Side-chain edits in a minibinder against a DUF3846 domain-containing protein

The target is a DUF3846 domain-containing protein from Erysipelotrichaceae.

Target sequence: MKEEKIKVLVVEPQKKPRVEVIENTLDAKREIVQGEIELVELSDTADLICNEEGKYIGLEANRRFGNDVLVGTFLIVGSDGSEDFCSLSEEDIALYMERFGQIEDLKQEDIPEICYKIYGFE

Starting binder sequence: GEEEEARRLEFRRRVIAALARGRLLPPYMSDEDRRVILSLAREAVAEGFSDEEAINRFYSYYSALRYKYFKLYKFLRRKYPDAVR

Predicted structure:
Amino acid sequence: MKEEKIKVLVVEPQKKPRVEVIENTLDAKREIVQGEIELVELSDTADLICNEEGKYIGLEANRRFGNDVLVGTFLIVGSDGSEDFCSLSEEDIALYMERFGQIEDLKQEDIPEICYKIYGFE
Amino acid sequence: GEEEEARRLEFRRRVIAALARGRLLPPYMSDEDRRVILSLAREAVAEGFSDEEAINRFYSYYSALRYKYFKLYKFLRRKYPDAVR
């Protein structure tokens, strides 16, 4: 049974992460990232959602992510192996609050141009 | 701004053109969803991308499909790890 509202973590540029309760819909997630979404697996229990076009349209750098840089506001949602997103557990909230807690001083030149290769724009 | 929107439309046109050639389709997509998205992408290419609102409506539909199939992929991988096809 799909949760109608879910507890998520929202991470804005230049701000500490915060917990929010949002509608469990695509449109609610689009509203948070202010655009169409890209989905990235974080773990067996959590996924990351960000603006798919963020690098292409020049959104502000937010946090490092491996060898990449996340731009714009992103959110972290629970994922329990079902076909629906769910609330983050308290363990995952604590984990990702810590992982993304440090506000980073990133510039546009720090952002890799990965999306062109991914989409094959040659 | 105006430059941001122009970049967004250019990106979307390129994605739609790739979809019309059968590229960038989510894995495990149903035959019906595949037929619909290919038909819409090919129509957009044939019309020369003349309607910006249609480009945006199509792209929103494509995003919704990726959302649907991302969750399906994780579900199938977890339930049937040896037969994720």

All structures and effects described here are computed predictions, unverified by measurement.

The first variant changes the binder's arginine 12 to glutamate and alanine 64 to glycine, and the predicted binding verdict is strongly unfavorable. The model cannot place it reliably on the target. Arg12 in the first helix had formed a salt bridge with target Glu53, which a glutamate would probably repel. Ala64 only grazed the target, but glycine may destabilize the third helix, so either edit could be responsible.

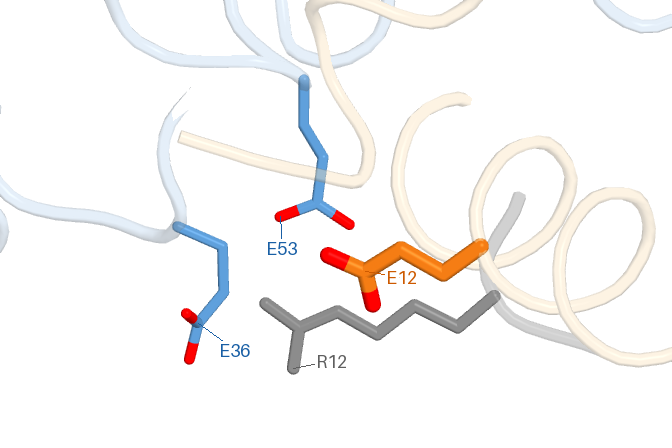
Arginine 12 to glutamate, overlaid on the earlier pose near Glu36 and Glu53, with the old side chain gray, the new one orange and target residues blue. Dashes in these pictures mark polar contacts in a single prediction; some don't hold up in repeat predictions, and the text doesn't count them.

With lysine 71 to alanine, the binder's predicted grip is looser than before. Lys71 in the third helix lies against the target loop of Glu83, Asp84 and Phe85, whereas alanine only brushes Ser82 and Glu83. Binder Lys74 also loses its salt bridge to target Glu41. A methyl group seems too short to support this region.

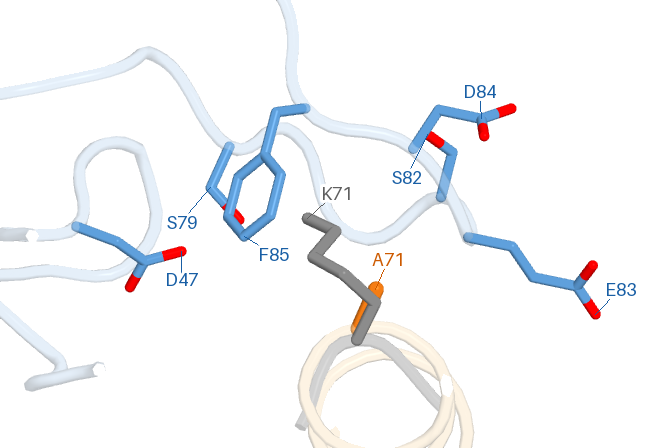
Lysine 71 to alanine, with target Ser82, Glu83, Asp84 and Phe85.

Carrying phenylalanine 75 to tyrosine, the binder is essentially unchanged in predicted binding. Both rings rest on target Ser82 and Glu83, and the added hydroxyl finds no hydrogen-bonding partner there. Phe75 stays.

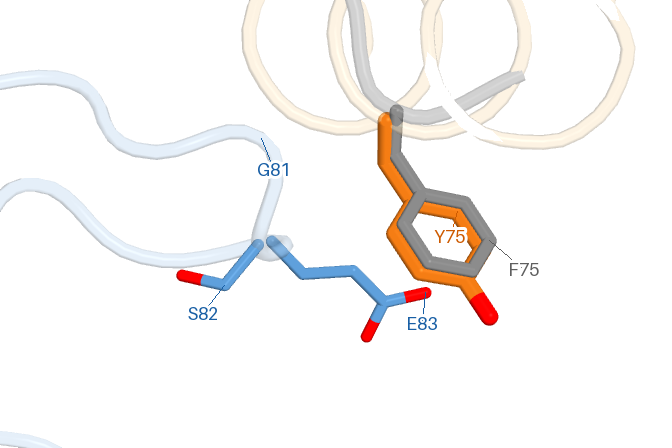
Phenylalanine 75 to tyrosine, with target Gly81, Ser82 and Glu83.

In this binder, phenylalanine 11 to tryptophan with tyrosine 59 to glutamine does not appreciably alter predicted binding. Trp11 keeps the contacts with target Glu53 and Tyr56 and extends to Ile114 and Tyr116. Gln59 preserves the hydrogen bond to target Glu52 but loses the ring's packing against it and Glu36. Gains and losses may cancel, and neither edit is kept.

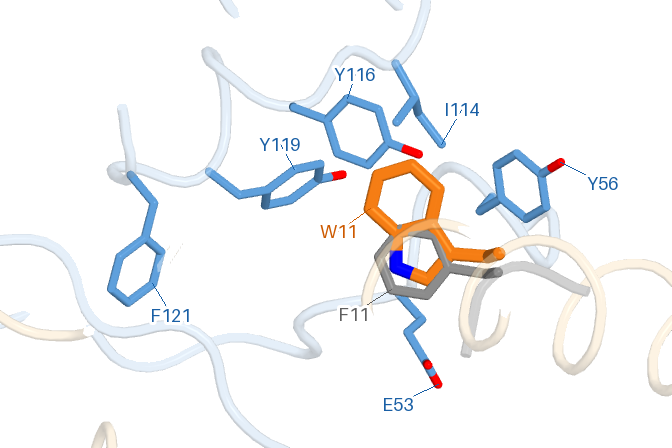
Phenylalanine 11 to tryptophan, with target Glu53, Tyr56, Ile114 and Tyr116.

The variant combining arginine 8 to phenylalanine and alanine 64 to arginine is flagged as probably far looser than the incumbent, the best design so far. Phe8 still touches target Glu53 but gives up arginine's salt bridge to it and the contact with Ile57. Arg64 merely skims target Leu26, while binder Arg12 and Tyr59 also lose contacts. Weaker pairing with Glu53 is a plausible cause, although the edits cannot be separated.

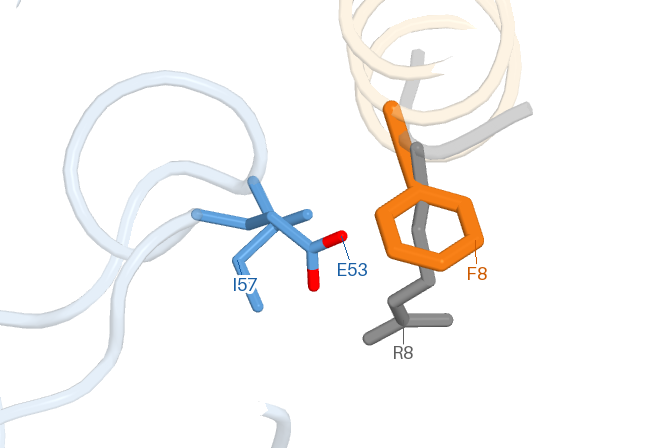
Arginine 8 to phenylalanine, with target Glu53 and Ile57.

For lysine 71 to asparagine, predicted affinity is retained from the incumbent. Asparagine loses target Asp84 but still reaches Glu83 and Phe85. Given the alanine result, this position appears to need some bulk more than a positive charge. The starting design remains the incumbent.

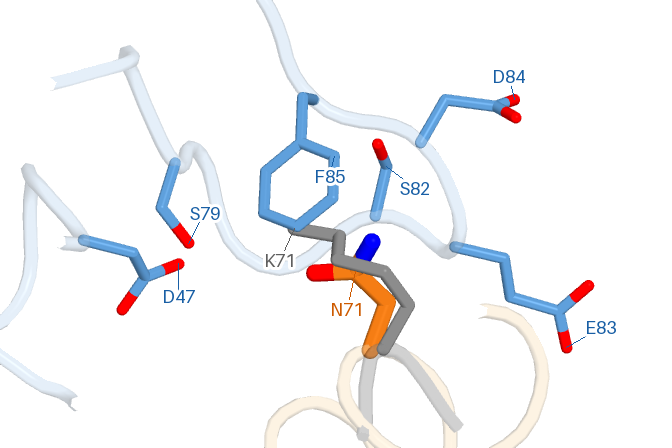
Lysine 71 to asparagine, with target Glu83, Asp84 and Phe85.

Looking at tyrosine 67 to tryptophan, the computed binding verdict is strongly unfavorable. Tyr67 in the third helix nestles among target Leu26, Lys29, Ile37 and Phe85, and hydrogen-bonds to Lys29. With tryptophan, no trustworthy arrangement of the complex emerges. The larger ring system presumably overfills this mostly hydrophobic pocket, and it lacks tyrosine's hydroxyl.

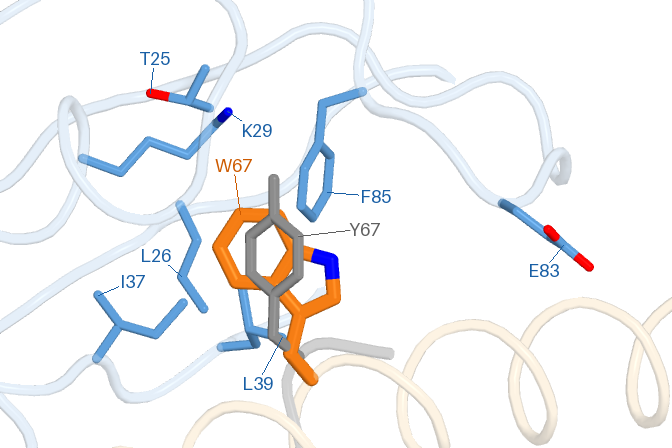
Tyrosine 67 to tryptophan, with target Leu26, Lys29, Ile37 and Phe85.

With arginine 66 to lysine and lysine 71 to arginine, the modelled grip is no tighter or looser than before. Lys66 keeps the salt bridge to target Glu52 but loses a hydrogen bond to the Ile37 backbone. Arg71 adds a salt bridge to target Asp47 and hydrogen bonds to Ser79 and the backbone from Ser82 to Asp84. These bonds may only repay the cost of removing water from polar groups, and the pair is set aside.

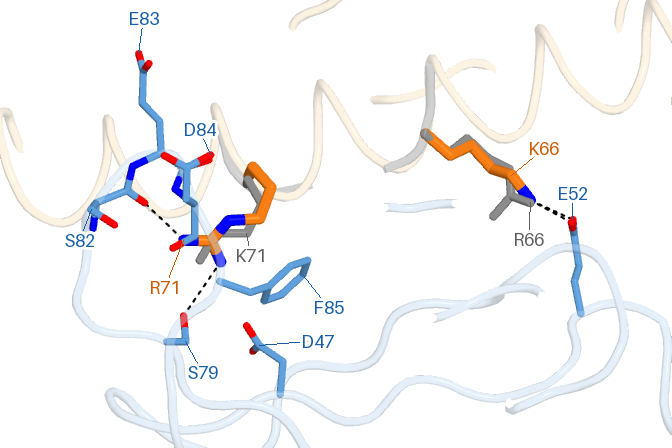
Arginine 66 to lysine and lysine 71 to arginine, with target Asp47, Glu52, Ser79 and Ser82 through Phe85.

Carrying glutamate 4 to valine and serine 60 to glutamine, the binder is expected to bind much like the incumbent. Valine leans on target Ile57 as glutamate did. Gln60 loses serine's side-chain hydrogen bond to target Arg30 but keeps the one from its backbone. Both positions seem tolerant, and neither edit is adopted.

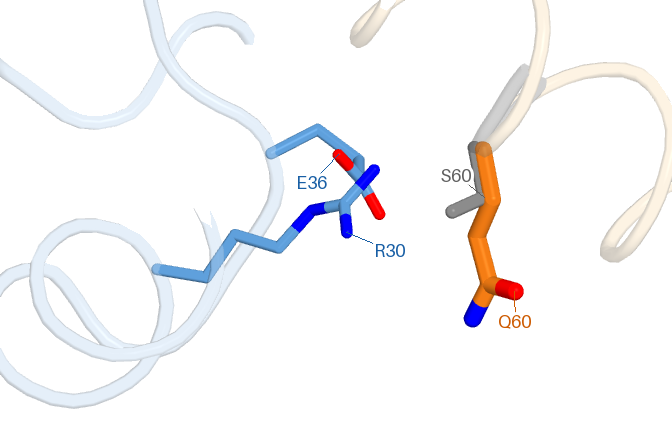
Serine 60 to glutamine, with target Arg30 and Glu36.

In this binder, lysine 71 to leucine boosts predicted binding. Leucine covers the same target residues as lysine, Glu83, Asp84 and Phe85, so the contacts alone do not explain the gain. A compact hydrophobic side chain may fit against Phe85 better than a flexible, charged one. This variant becomes the incumbent, and Leu71 is carried forward.

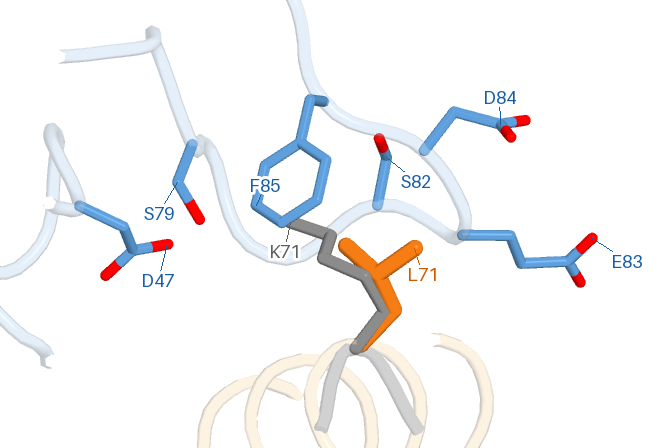
Lysine 71 to leucine, with target Glu83, Asp84 and Phe85.

Tyrosine 59 to phenylalanine with serine 60 to alanine is flagged as probably indistinguishable from the incumbent. Phe59 loses the hydrogen bond to target Glu52 but still lies against it and Glu36, and now reaches Glu53. Ala60 retains the backbone hydrogen bond to target Arg30. Both hydroxyls appear dispensable, though removing them brings no advantage.

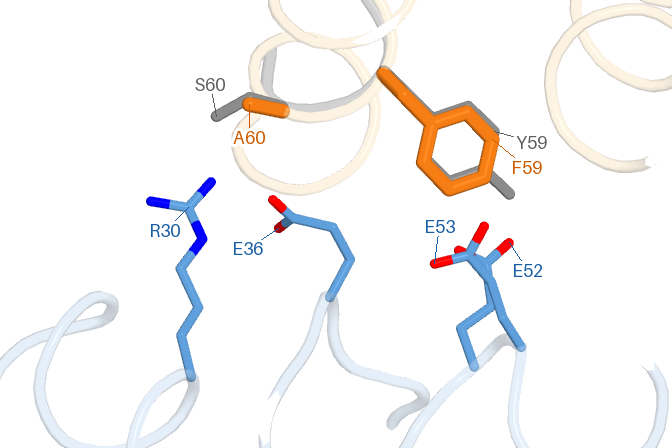
Tyrosine 59 to phenylalanine and serine 60 to alanine, with target Arg30, Glu36, Glu52 and Glu53.

For serine 63 to aspartate, predicted affinity is diminished versus the incumbent. Ser63 in the third helix hydrogen-bonds to target Glu36. Aspartate gains a salt bridge to target Arg30 and a hydrogen bond to the Ile37 backbone, but puts a negative charge close to Glu36 and Glu52. Repulsion from these acids likely outweighs the new bonds.

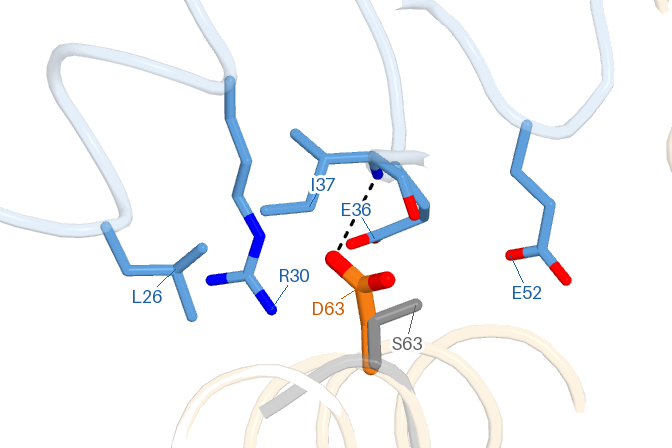
Serine 63 to aspartate, with target Arg30, Glu36, Ile37 and Glu52.

Looking at glutamate 4 to aspartate with glutamate 10 to arginine, the predicted binding verdict is neutral. Asp4 maintains the contact with target Ile57. Glu10 rested on target Tyr56, while Arg10 has no persistent partner, which suggests that this contact contributes little. The incumbent stands.

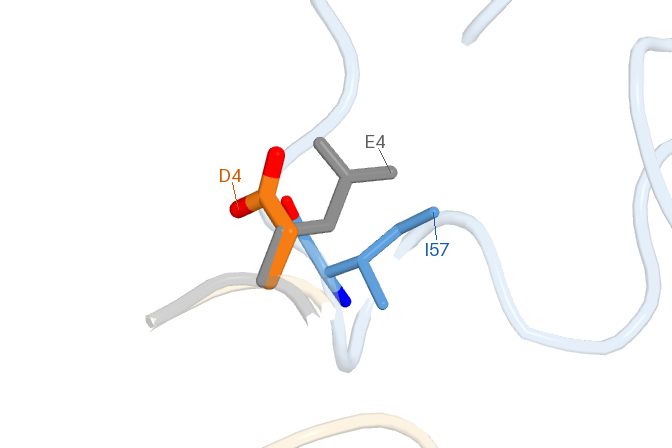
Glutamate 4 to aspartate, with target Ile57.

With leucine 24 to valine and leucine 71 to tryptophan, the predicted grip is looser than before. Val24, in a binder loop, preserves the contact with target Tyr119. Trp71 lies on target Ser82 and Glu83, abandoning Asp84 and Phe85, and binder Lys74 loses its salt bridge to target Glu41. An oversized tryptophan is the likelier cause, though it is not tested alone.

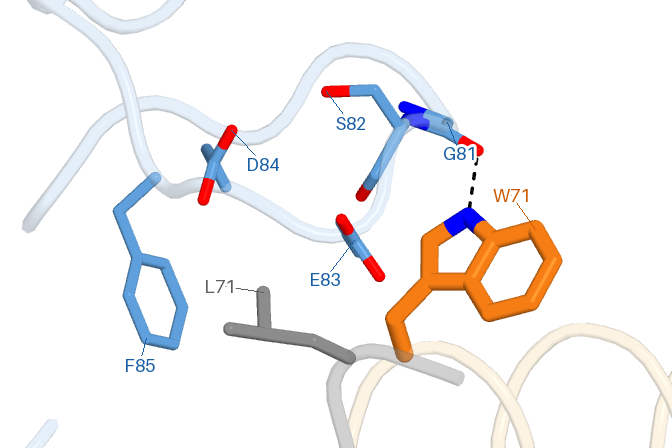
Leucine 71 to tryptophan, with target Ser82, Glu83, Asp84 and Phe85.

Carrying tyrosine 67 to arginine, the binder is severely impaired in predicted binding. Arginine touches target Leu26, Ile37 and Leu39 and forms a salt bridge with Glu36, but loses Lys29 and Phe85 and approaches the like-charged Arg30. Together with the tryptophan result, this suggests a pocket closely matched to tyrosine in shape and chemistry.

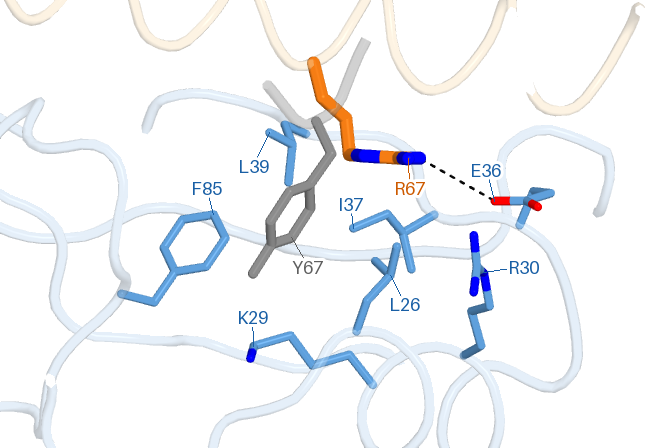
Tyrosine 67 to arginine, with target Leu26, Lys29, Arg30, Glu36, Ile37 and Phe85.

In this binder, arginine 23 to methionine with arginine 66 to glutamine leaves predicted binding about the same. In the incumbent, Arg66 forms salt bridges with target Glu38 and Glu52 and a hydrogen bond to the Ile37 backbone, all of which glutamine forfeits. Meanwhile, Met23 in the loop settles on target Phe121, as do binder Ala18 and Leu24. This hydrophobic packing may offset the polar losses, and neither edit is kept.

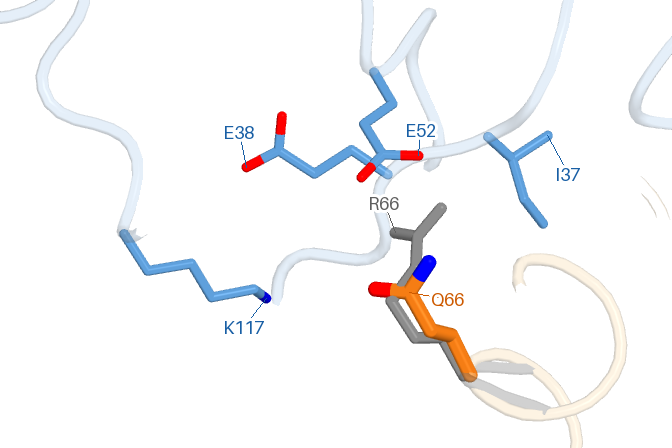
Arginine 66 to glutamine, with target Ile37, Glu38, Glu52 and Lys117.

Arginine 12 to lysine is flagged as probably far looser than the incumbent. Lysine keeps the positive charge, yet scarcely reaches target Glu53 and makes no salt bridge. Binder Arg7 also loses its contact with target Tyr56. Charge alone seems insufficient here, and arginine's length and broad guanidinium group are probably what secure the first helix.

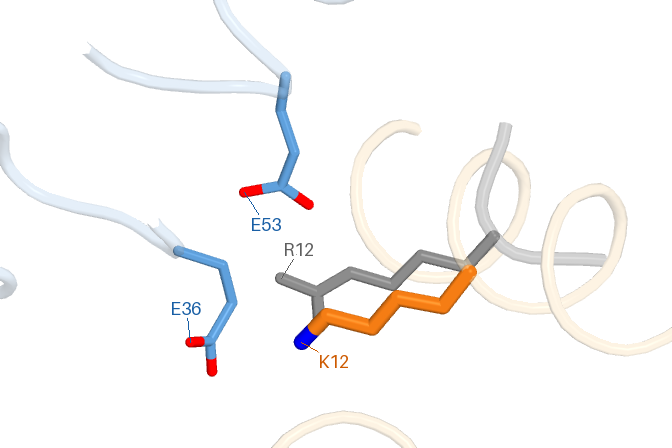
Arginine 12 to lysine, with target Glu36 and Glu53.

For tyrosine 59 to methionine with arginine 66 to lysine, predicted affinity is improved over the incumbent. Met59 only grazes target Glu36 and Glu52, losing tyrosine's hydrogen bond. Lys66 keeps the Glu52 salt bridge and the bond to the Ile37 backbone, but not the bridge to Glu38. These sparser contacts do not account for the gain, though slimmer side chains might ease crowding around Glu52. Neither edit is tested alone, and both pass into the new incumbent.

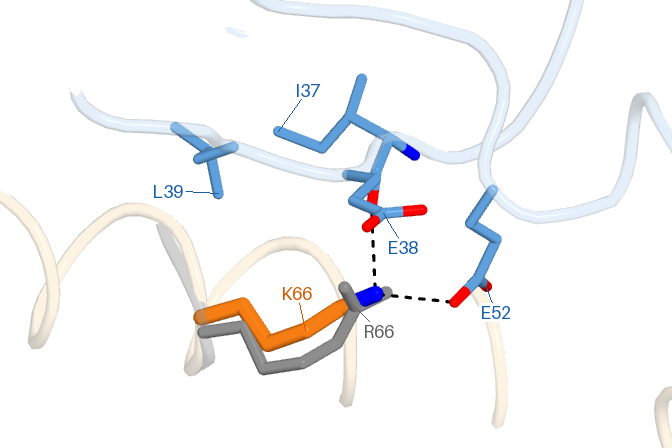
Arginine 66 to lysine, with target Ile37, Glu38 and Glu52.

Looking at serine 63 to tyrosine, the predicted binding verdict is unfavorable. The ring presses against target Glu36 and Glu52 but loses serine's hydrogen bonds to Glu36 and the Ile37 backbone. Binder Lys66 loses its bond to that backbone too, and binder Phe70 parts from target Val40 and Glu41. The bulky ring probably holds the third helix off the target strand.

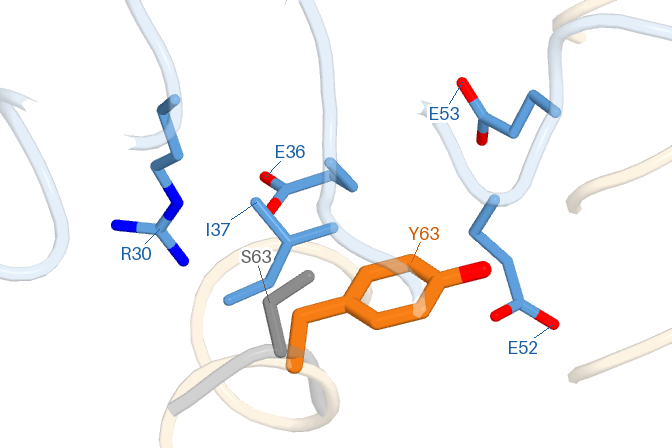
Serine 63 to tyrosine, with target Glu36, Ile37 and Glu52.

The best design overall carries lysine 71 to leucine, tyrosine 59 to methionine and arginine 66 to lysine. Its interface is modelled with confidence, and it is predicted to bind far better than the starting design.

Final binder sequence: GEEEEARRLEFRRRVIAALARGRLLPPYMSDEDRRVILSLAREAVAEGFSDEEAINRFMSYYSALKYKYFLLYKFLRRKYPDAVR

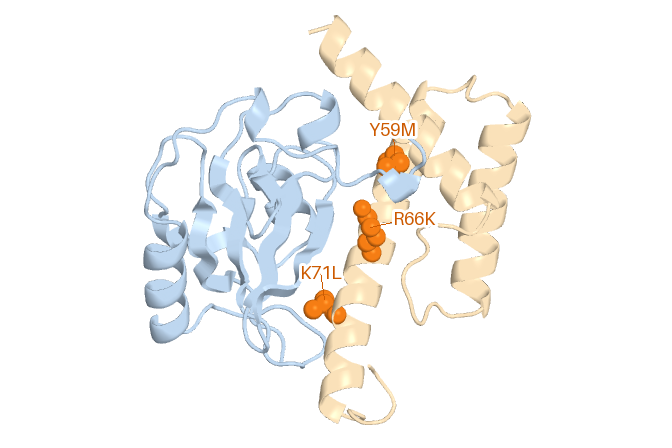
The final complex, with the target pale blue, the binder pale orange and side chains that differ from the start as orange spheres.

Against this target, the predictions favor arginine at binder position 12, and probably at 8, to pair with target Glu53. In the third helix, they favor tyrosine at 67 for the pocket around target Leu26, Lys29, Ile37 and Phe85, a medium-sized hydrophobic leucine at 71, and a small, uncharged hydrogen-bonding serine at 63. Methionine at 59 and lysine at 66 are favored as a pair beside target Glu52. Binder Phe70, Lys74 and Arg77 complete the modelled interface around target Glu41 and Asp47, although their importance is untested. Positions 4, 10, 60 and 75 appear tolerant of the edits tried.

The predictions argue against even lysine at 12, tryptophan or arginine at 67, acid or bulk at 63, and alanine or probably tryptophan at 71. On this largely acidic surface, they favor a few well-placed positive charges and closely fitting side chains over simply adding contacts.